Designing a nanobody against a UPF0033 domain

How does a binder cover a surface where charged and polar side chains sit among greasy ones? It must bury the nonpolar patches without stranding the polar groups. That is the problem posed by this largely helical site on a UPF0033 domain-containing protein from Actinomycetota.

Target: MSVLDCRGQRCPLPVIALARRLPEVEVGEVVRVLADDPAAANDIPAWCRMRGQEYLGATEVDGSPAFDVRRVS

Starting nanobody: DVQLVESGGGLVQPGGSLRLSCAYSGSISSIPLMDWYRQAPGKERELVAGIFRFSGYYADSTNYADSVKGRFTISRDSAKNTVYLQMNSLKPEDTAVYYCNAERYGLYTEYDYWGQGTQVTVSS

Predicted complex (target, then binder):
Amino acid sequence: MSVLDCRGQRCPLPVIALARRLPEVEVGEVVRVLADDPAAANDIPAWCRMRGQEYLGATEVDGSPAFDVRRVS
Amino acid sequence: DVQLVESGGGLVQPGGSLRLSCAYSGSISSIPLMDWYRQAPGKERELVAGIFRFSGYYADSTNYADSVKGRFTISRDSAKNTVYLQMNSLKPEDTAVYYCNAERYGLYTEYDYWGQGTQVTVSS
Repeated sequence: MSVLDCRGQRCPLPVIALARRLPEVEVGEVVRVLADDPAAANDIPAWCRMRGQEYLGATEVDGSPAFDVRRVS
Repeated sequence: DVQLVESGGGLVQPGGSLRLSCAYSGSISSIPLMDWYRQAPGKERELVAGIFRFSGYYADSTNYADSVKGRFTISRDSAKNTVYLQMNSLKPEDTAVYYCNAERYGLYTEYDYWGQGTQVTVSS
């Protein structure tokens, strides 16, 4: 699991960071994005859908939203 | 709630063009992902094109199925709350019911809305 800490960043920055990181991990690996901009809850799943990657859902880490994305291609 | 109304389907000859429209209405607190899907008889529904504007971006992001790239263009007119699918160089294989779809996401929820579909028939 690769962790990408984007807390304190406004969208679109967490999506840009995700897009840059995901090709760097192996296919099947999960990237966990920490982001607290409310727009991330809409933008990250939408990004996954548009790029054909797997959105695994949201959880909380230390009181902050975390979004899990699996590289599938 | 979001309501979607499609229009613009019809019968056209191979090589022809059609423009589909999807008018959406209702209260939207976040910009939805708007997609066109199609389903031909005896086949699974497939994604054709999608359009989304990420928060903080100045332009829409789009994606297309490989089978329609270069022939179809998805676009959005925010002033009219309408998404379009311009379909050029139509082939018999494009014959299907075309559906407009809107998706919106919350932290632990997913909102999904569909139009009624519009028939596109490409035949001599």

All structures and outcomes here come from computation, not measurement. Numbering runs sequentially along each chain, without an antibody scheme. Every swap is in the nanobody, and each trial is compared with the parent sequence, the best design so far.

1. Q: What happens with threonine in place of Ser30 in CDR1 and leucine in place of Phe52 in CDR2? A: The pair is predicted to impair binding greatly. Thr30 gains a backbone hydrogen bond to the target's Asn42. Leu52 keeps the ring's contacts with target Ala46 and Met50 but loses Asp43, and the binder's Leu33 leaves Met50. Poorer packing may outweigh the gains, though neither swap is isolated.

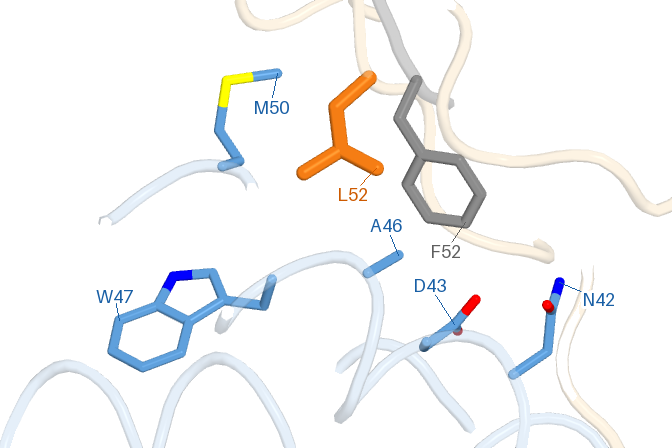
Leucine in place of Phe52 near target Asp43, Ala46 and Met50, with the old side chain gray, the new orange and the target blue. Here and below, any dashes link polar atoms that lie close in one sampled model; the text goes by what most predictions agree on, which may be fewer bonds.

2. Q: What about tyrosine in place of Phe54 and alanine in place of Gly56, both in CDR2? A: The calculation strongly disfavors them. Phe54 lies against the target's Val15, Asp43 and Trp47, while Gly56 grazes Cys11 and Pro12. The variant has no reliable placement, so its contacts cannot identify the cause.

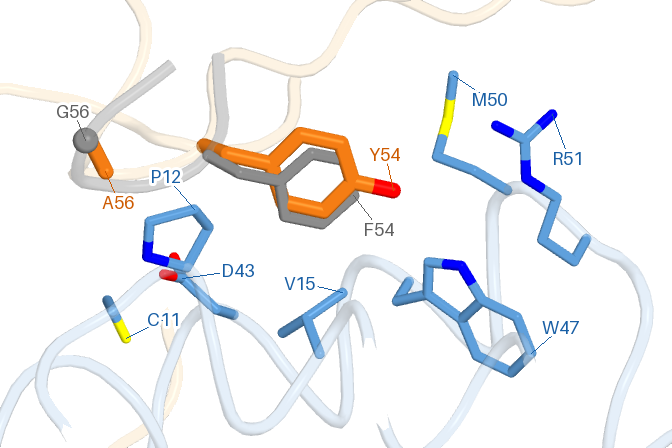
Tyrosine in place of Phe54 and alanine in place of Gly56, with target Cys11, Pro12, Val15 and Trp47.

3. Q: And tyrosine in place of Phe54 alone? A: This is predicted to improve binding, and it enters the parent sequence. The ring still meets the target's Val15, Asp43 and Trp47. A hydroxyl may suit this partly polar patch, although no new hydrogen bond appears. Suspicion for trial 2 now falls on Ala56.

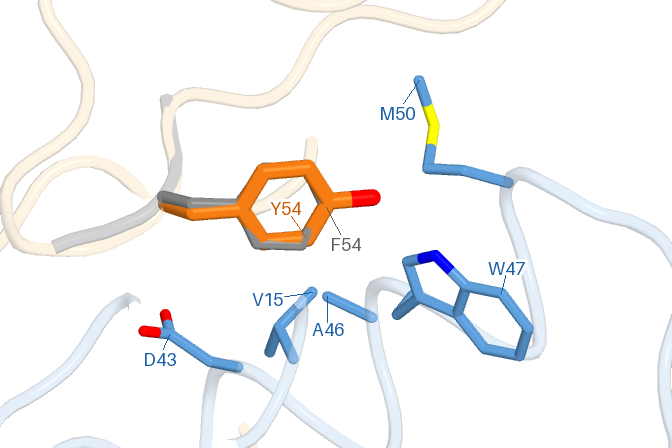
Tyrosine in place of Phe54, with target Val15, Asp43 and Trp47.

4. Q: What does alanine in place of Ser55 in CDR2 do? A: Predicted binding is essentially unchanged, so serine stays. Both residues hydrogen-bond to the target's Asp43 through the backbone, which suggests that the hydroxyl is dispensable.

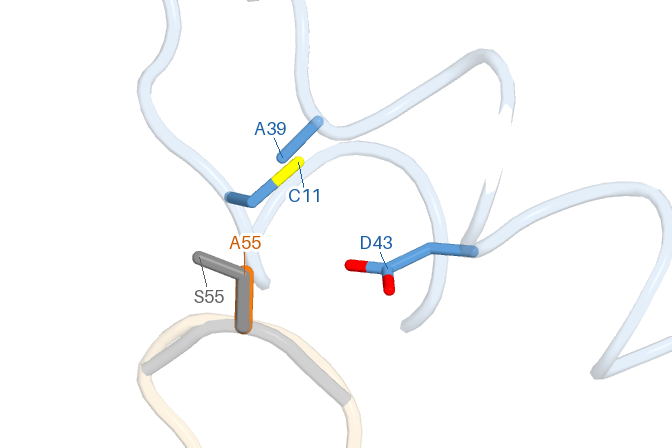
Alanine in place of Ser55, with target Cys11, Ala39 and Asp43.

5. Q: How do arginine in place of Tyr54 and phenylalanine in place of Tyr105 in CDR3 fare? A: They are heavily disfavored by the calculation, which finds no convincing complex. In the parent sequence, Tyr105 covers the target's Asn42, Pro45 and Ala46, with a backbone hydrogen bond to Asn42. Arginine's charge may sit badly beside target Val15 and Trp47, but either swap could be responsible.

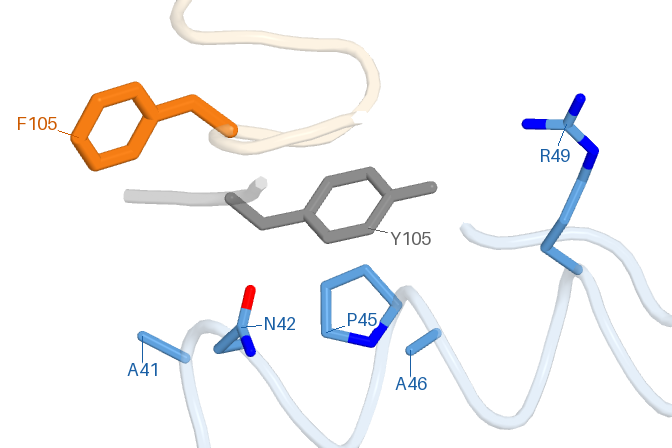
Phenylalanine in place of Tyr105, overlaid on the earlier pose, with target Asn42, Pro45 and Ala46.

6. Q: What follows from glycine in place of Ser55? A: It is predicted to impair binding. The backbone bond to the target's Asp43 survives, and the binder's Phe52 adds contact with Asn42, so contacts do not explain the loss. Since alanine is tolerated, glycine's extra flexibility is a plausible cost.

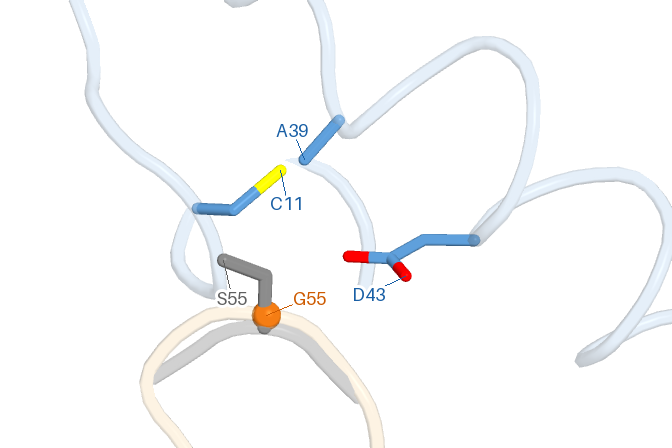
Glycine in place of Ser55, with target Cys11, Ala39 and Asp43.

7. Q: What of tyrosine in place of Ile51 in CDR2, with glutamine in place of Tyr105? A: Together they are predicted to impair binding severely, and the pose becomes uncertain. Ile51 only brushes the target's Met50, so a bulky ring there might disturb the nanobody itself. Glutamine, meanwhile, removes the ring lying on target Pro45. These effects cannot be separated.

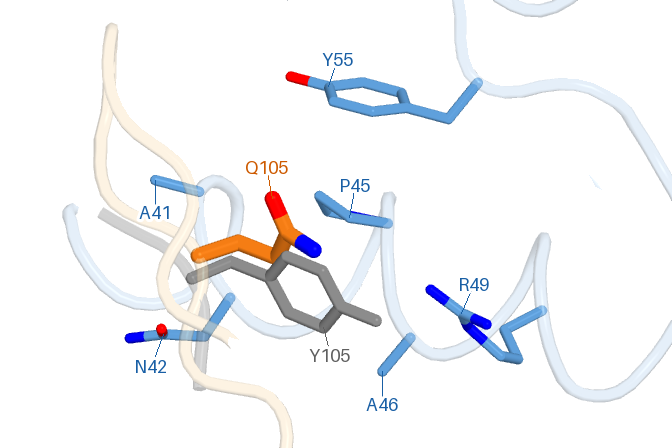
Glutamine in place of Tyr105, with target Asn42, Pro45 and Ala46.

8. Q: Suppose we put serine in place of Tyr57 in CDR2 and histidine in place of Tyr105? A: The calculation favors the pair, and both are carried forward. Tyr57 rests on the target's Pro12 and Ile16, whereas serine just skims Pro12. His105 keeps the backbone bond to target Asn42 and the packing on Pro45, giving up that on Asn42 and Ala46. Smaller residues may let the loops settle more easily, but neither earns the credit alone.

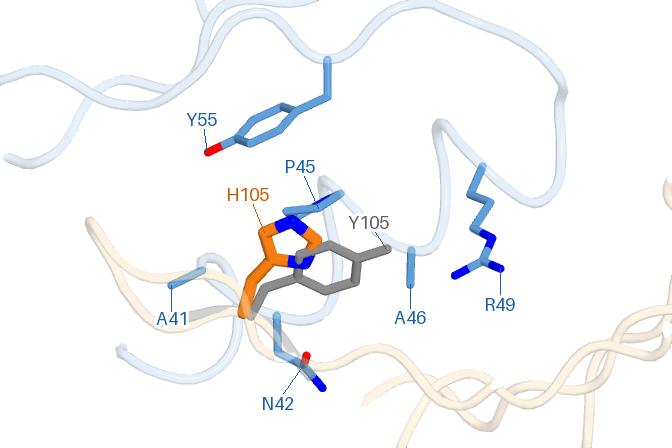
Histidine in place of Tyr105, with target Asn42, Pro45 and Ala46.

9. Q: What comes of phenylalanine in place of Gly56? A: It is predicted to impair binding sharply. The ring presses on the target's Cys11, Pro12 and Asp43, but the binder's Leu33 loses Ala46 and Met50, and Phe52 loses Asp43. Together with trial 2, this suggests that a side chain here disturbs the fit.

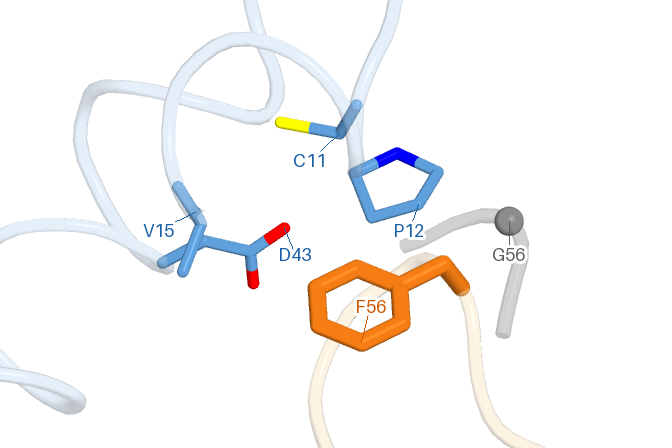
Phenylalanine in place of Gly56, with target Cys11, Pro12 and Asp43.

10. Q: How about tyrosine in place of Leu33 in CDR1 and isoleucine in place of Tyr54? A: The calculation strongly disfavors the combination and gives no dependable pose. Leu33 fits against the target's Ala46, Arg49 and Met50, where tyrosine may be too large. Isoleucine lacks a flat ring to offer target Trp47. Either change could matter.

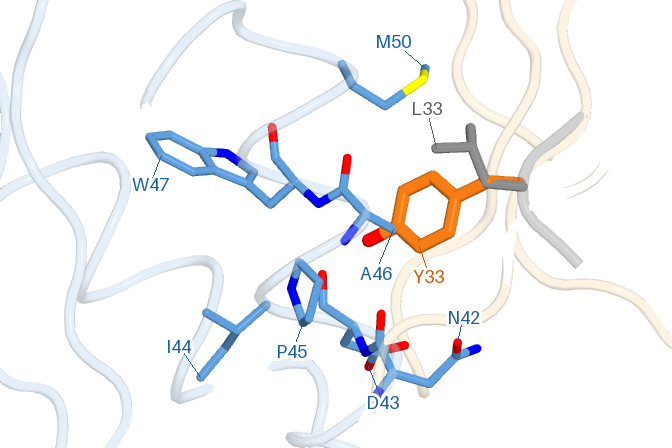
Tyrosine in place of Leu33, overlaid on the earlier pose, with target Ala46 and Met50.

11. Q: What does aspartate in place of Glu103 in CDR3 do? A: It is predicted to impair binding greatly, leaving the docking uncertain. Glu103 forms a salt bridge with the target's Arg49. Aspartate keeps the charge but is one methylene shorter, so reach probably matters.

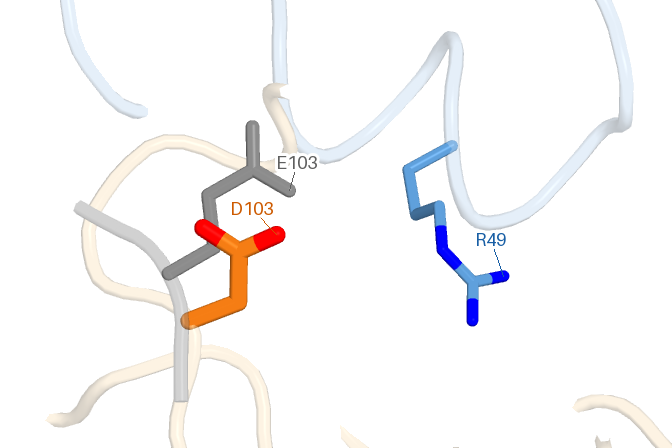
Aspartate in place of Glu103, with target Arg49.

12. Q: And asparagine in place of Arg104, next along CDR3? A: This is strongly disfavored by the calculation. Either residue makes only glancing contact with the target's Asn42. However, the binder's Leu107 trades target Ala58 and Phe67 for Ala41, and Tyr108 also loses Ala58. The loop appears to shift away from the target's strands.

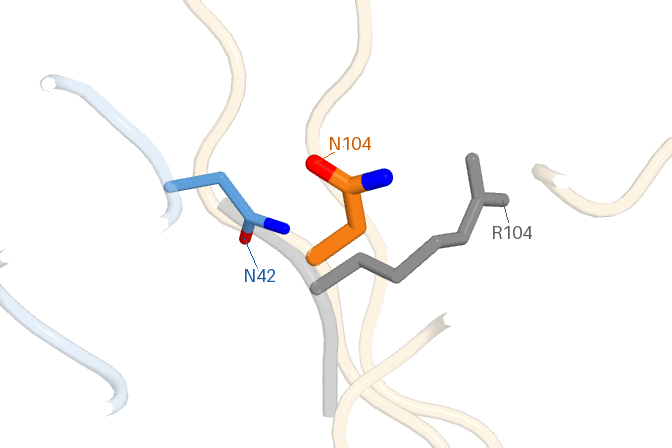
Asparagine in place of Arg104, with target Asn42.

13. Q: What about tyrosine in place of Arg104? A: The swap is predicted to improve binding and joins the parent sequence. Contact with the target's Asn42 remains marginal and does not explain the gain. Perhaps tyrosine supports the loop's shape better than arginine, and asparagine less well.

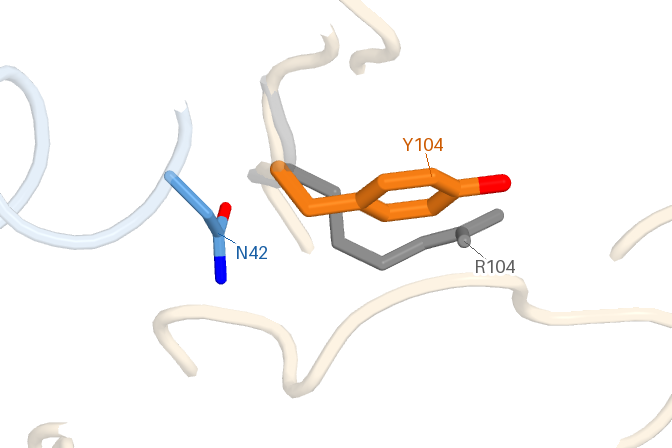
Tyrosine in place of Arg104, with target Asn42.

14. Q: How does threonine in place of Ser55 fare? A: The calculation disfavors it by a wide margin. Threonine keeps the backbone bond to the target's Asp43, adds further hydrogen bonding to it, and meets Cys11 and Ala39. These gains cannot explain the result; branching next to the backbone may strain the loop.

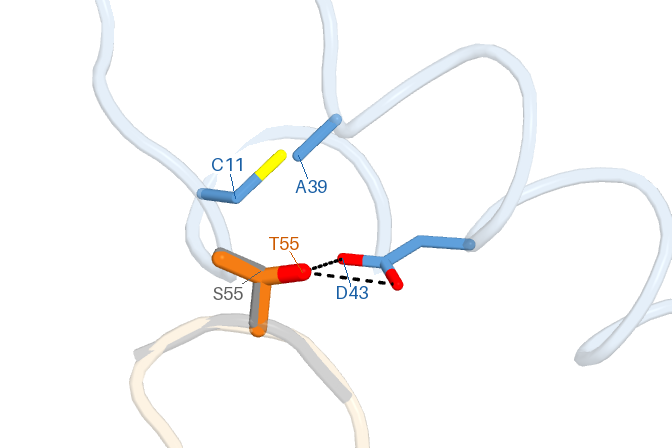
Threonine in place of Ser55, with target Cys11, Ala39 and Asp43.

15. Q: What happens with phenylalanine in place of both Ser57 and CDR3's Gly106? A: This is predicted to impair binding badly. Phe57 settles on the target's Pro12, but Phe106 finds no lasting partner where glycine grazed Ala41. The binder's Ile31 and Asn63 lose their hydrogen bonds to target Asn42 and Met50, respectively. One or both rings seem to displace the nanobody.

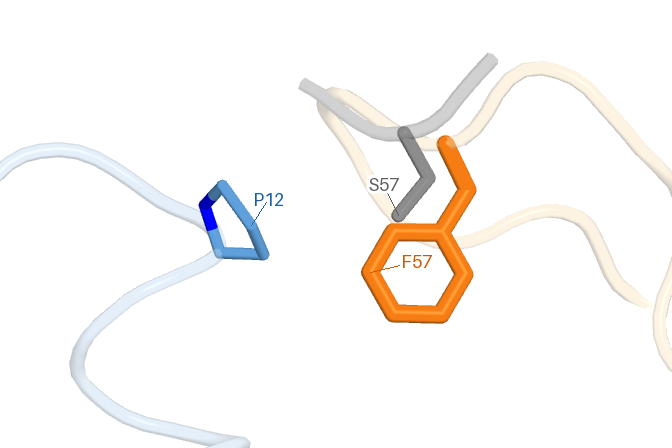
Phenylalanine in place of Ser57, with target Pro12.

16. Q: And tyrosine in place of Ser55? A: The calculation is about indifferent, so serine remains. Tyrosine keeps the backbone bond to the target's Asp43 and reaches Cys11 and Ala39 without evident benefit. Size alone is therefore unlikely to be threonine's problem.

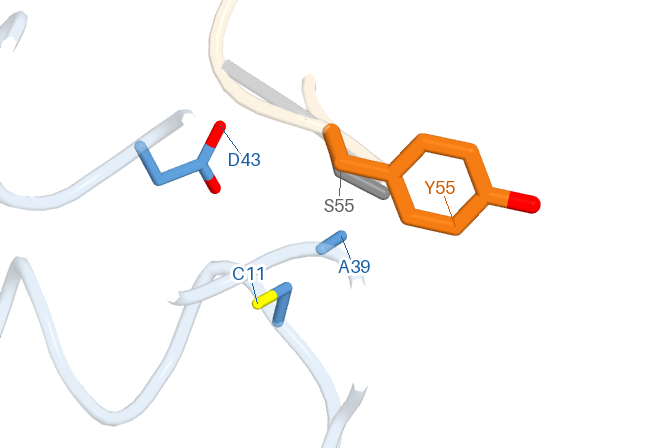
Tyrosine in place of Ser55, with target Cys11, Ala39 and Asp43.

17. Q: What does tryptophan in place of Phe52 bring? A: It is predicted to impair binding substantially. The larger ring adds the target's Asn42 and Met50 to Asp43 and Ala46. Yet the binder's Ile31 loses its backbone bond to Asn42, and Leu107 and Tyr108 leave Ala58. Extra bulk apparently unseats the other loops.

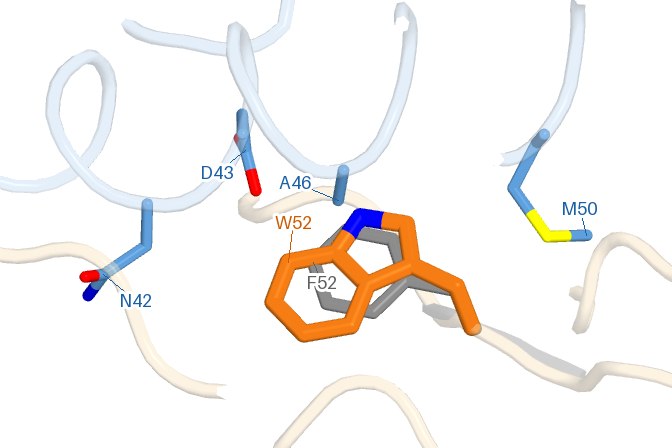
Tryptophan in place of Phe52, with target Asn42, Asp43, Ala46 and Met50.

The best design comes from trial 13 and carries Tyr54, Ser57, Tyr104 and His105. The calculation favors it strongly over the start and models its interface with confidence.

Final nanobody: DVQLVESGGGLVQPGGSLRLSCAYSGSISSIPLMDWYRQAPGKERELVAGIFRYSGSYADSTNYADSVKGRFTISRDSAKNTVYLQMNSLKPEDTAVYYCNAEYHGLYTEYDYWGQGTQVTVSS

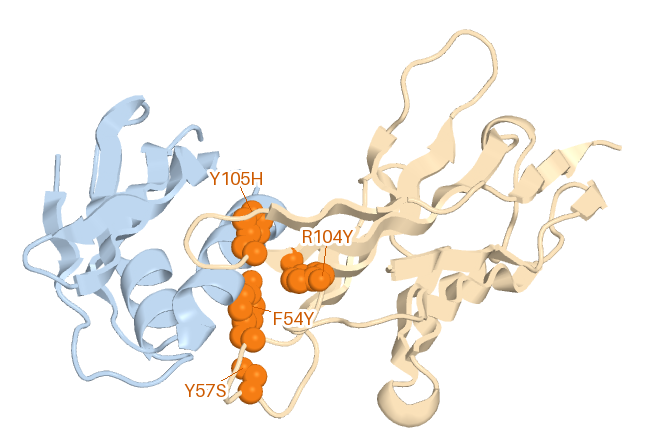
The final complex, with the target pale blue, the binder pale orange and the changed side chains as orange spheres.

What does this target want? The predictions favor backbone hydrogen bonds from binder positions 31 and 105 to target Asn42, and from 55 to Asp43. Target Arg49 pairs with the binder's acidic Asp35, and glutamate is preferred to aspartate at 103. For packing, the models use Leu33 against target Arg49 and Met50, Phe52 against Asp43 and Ala46, Tyr54 against Val15 and Trp47, and Leu107 and Tyr108 against the strands, while framework Asn63 bonds to the Met50 backbone. They also favor tyrosine at 104, and Ser57 together with His105.

They argue against a side chain at 56, tryptophan at 52, asparagine at 104, and glycine or threonine at 55. Above all, they disfavor swaps that buy a local contact at the cost of the fit elsewhere.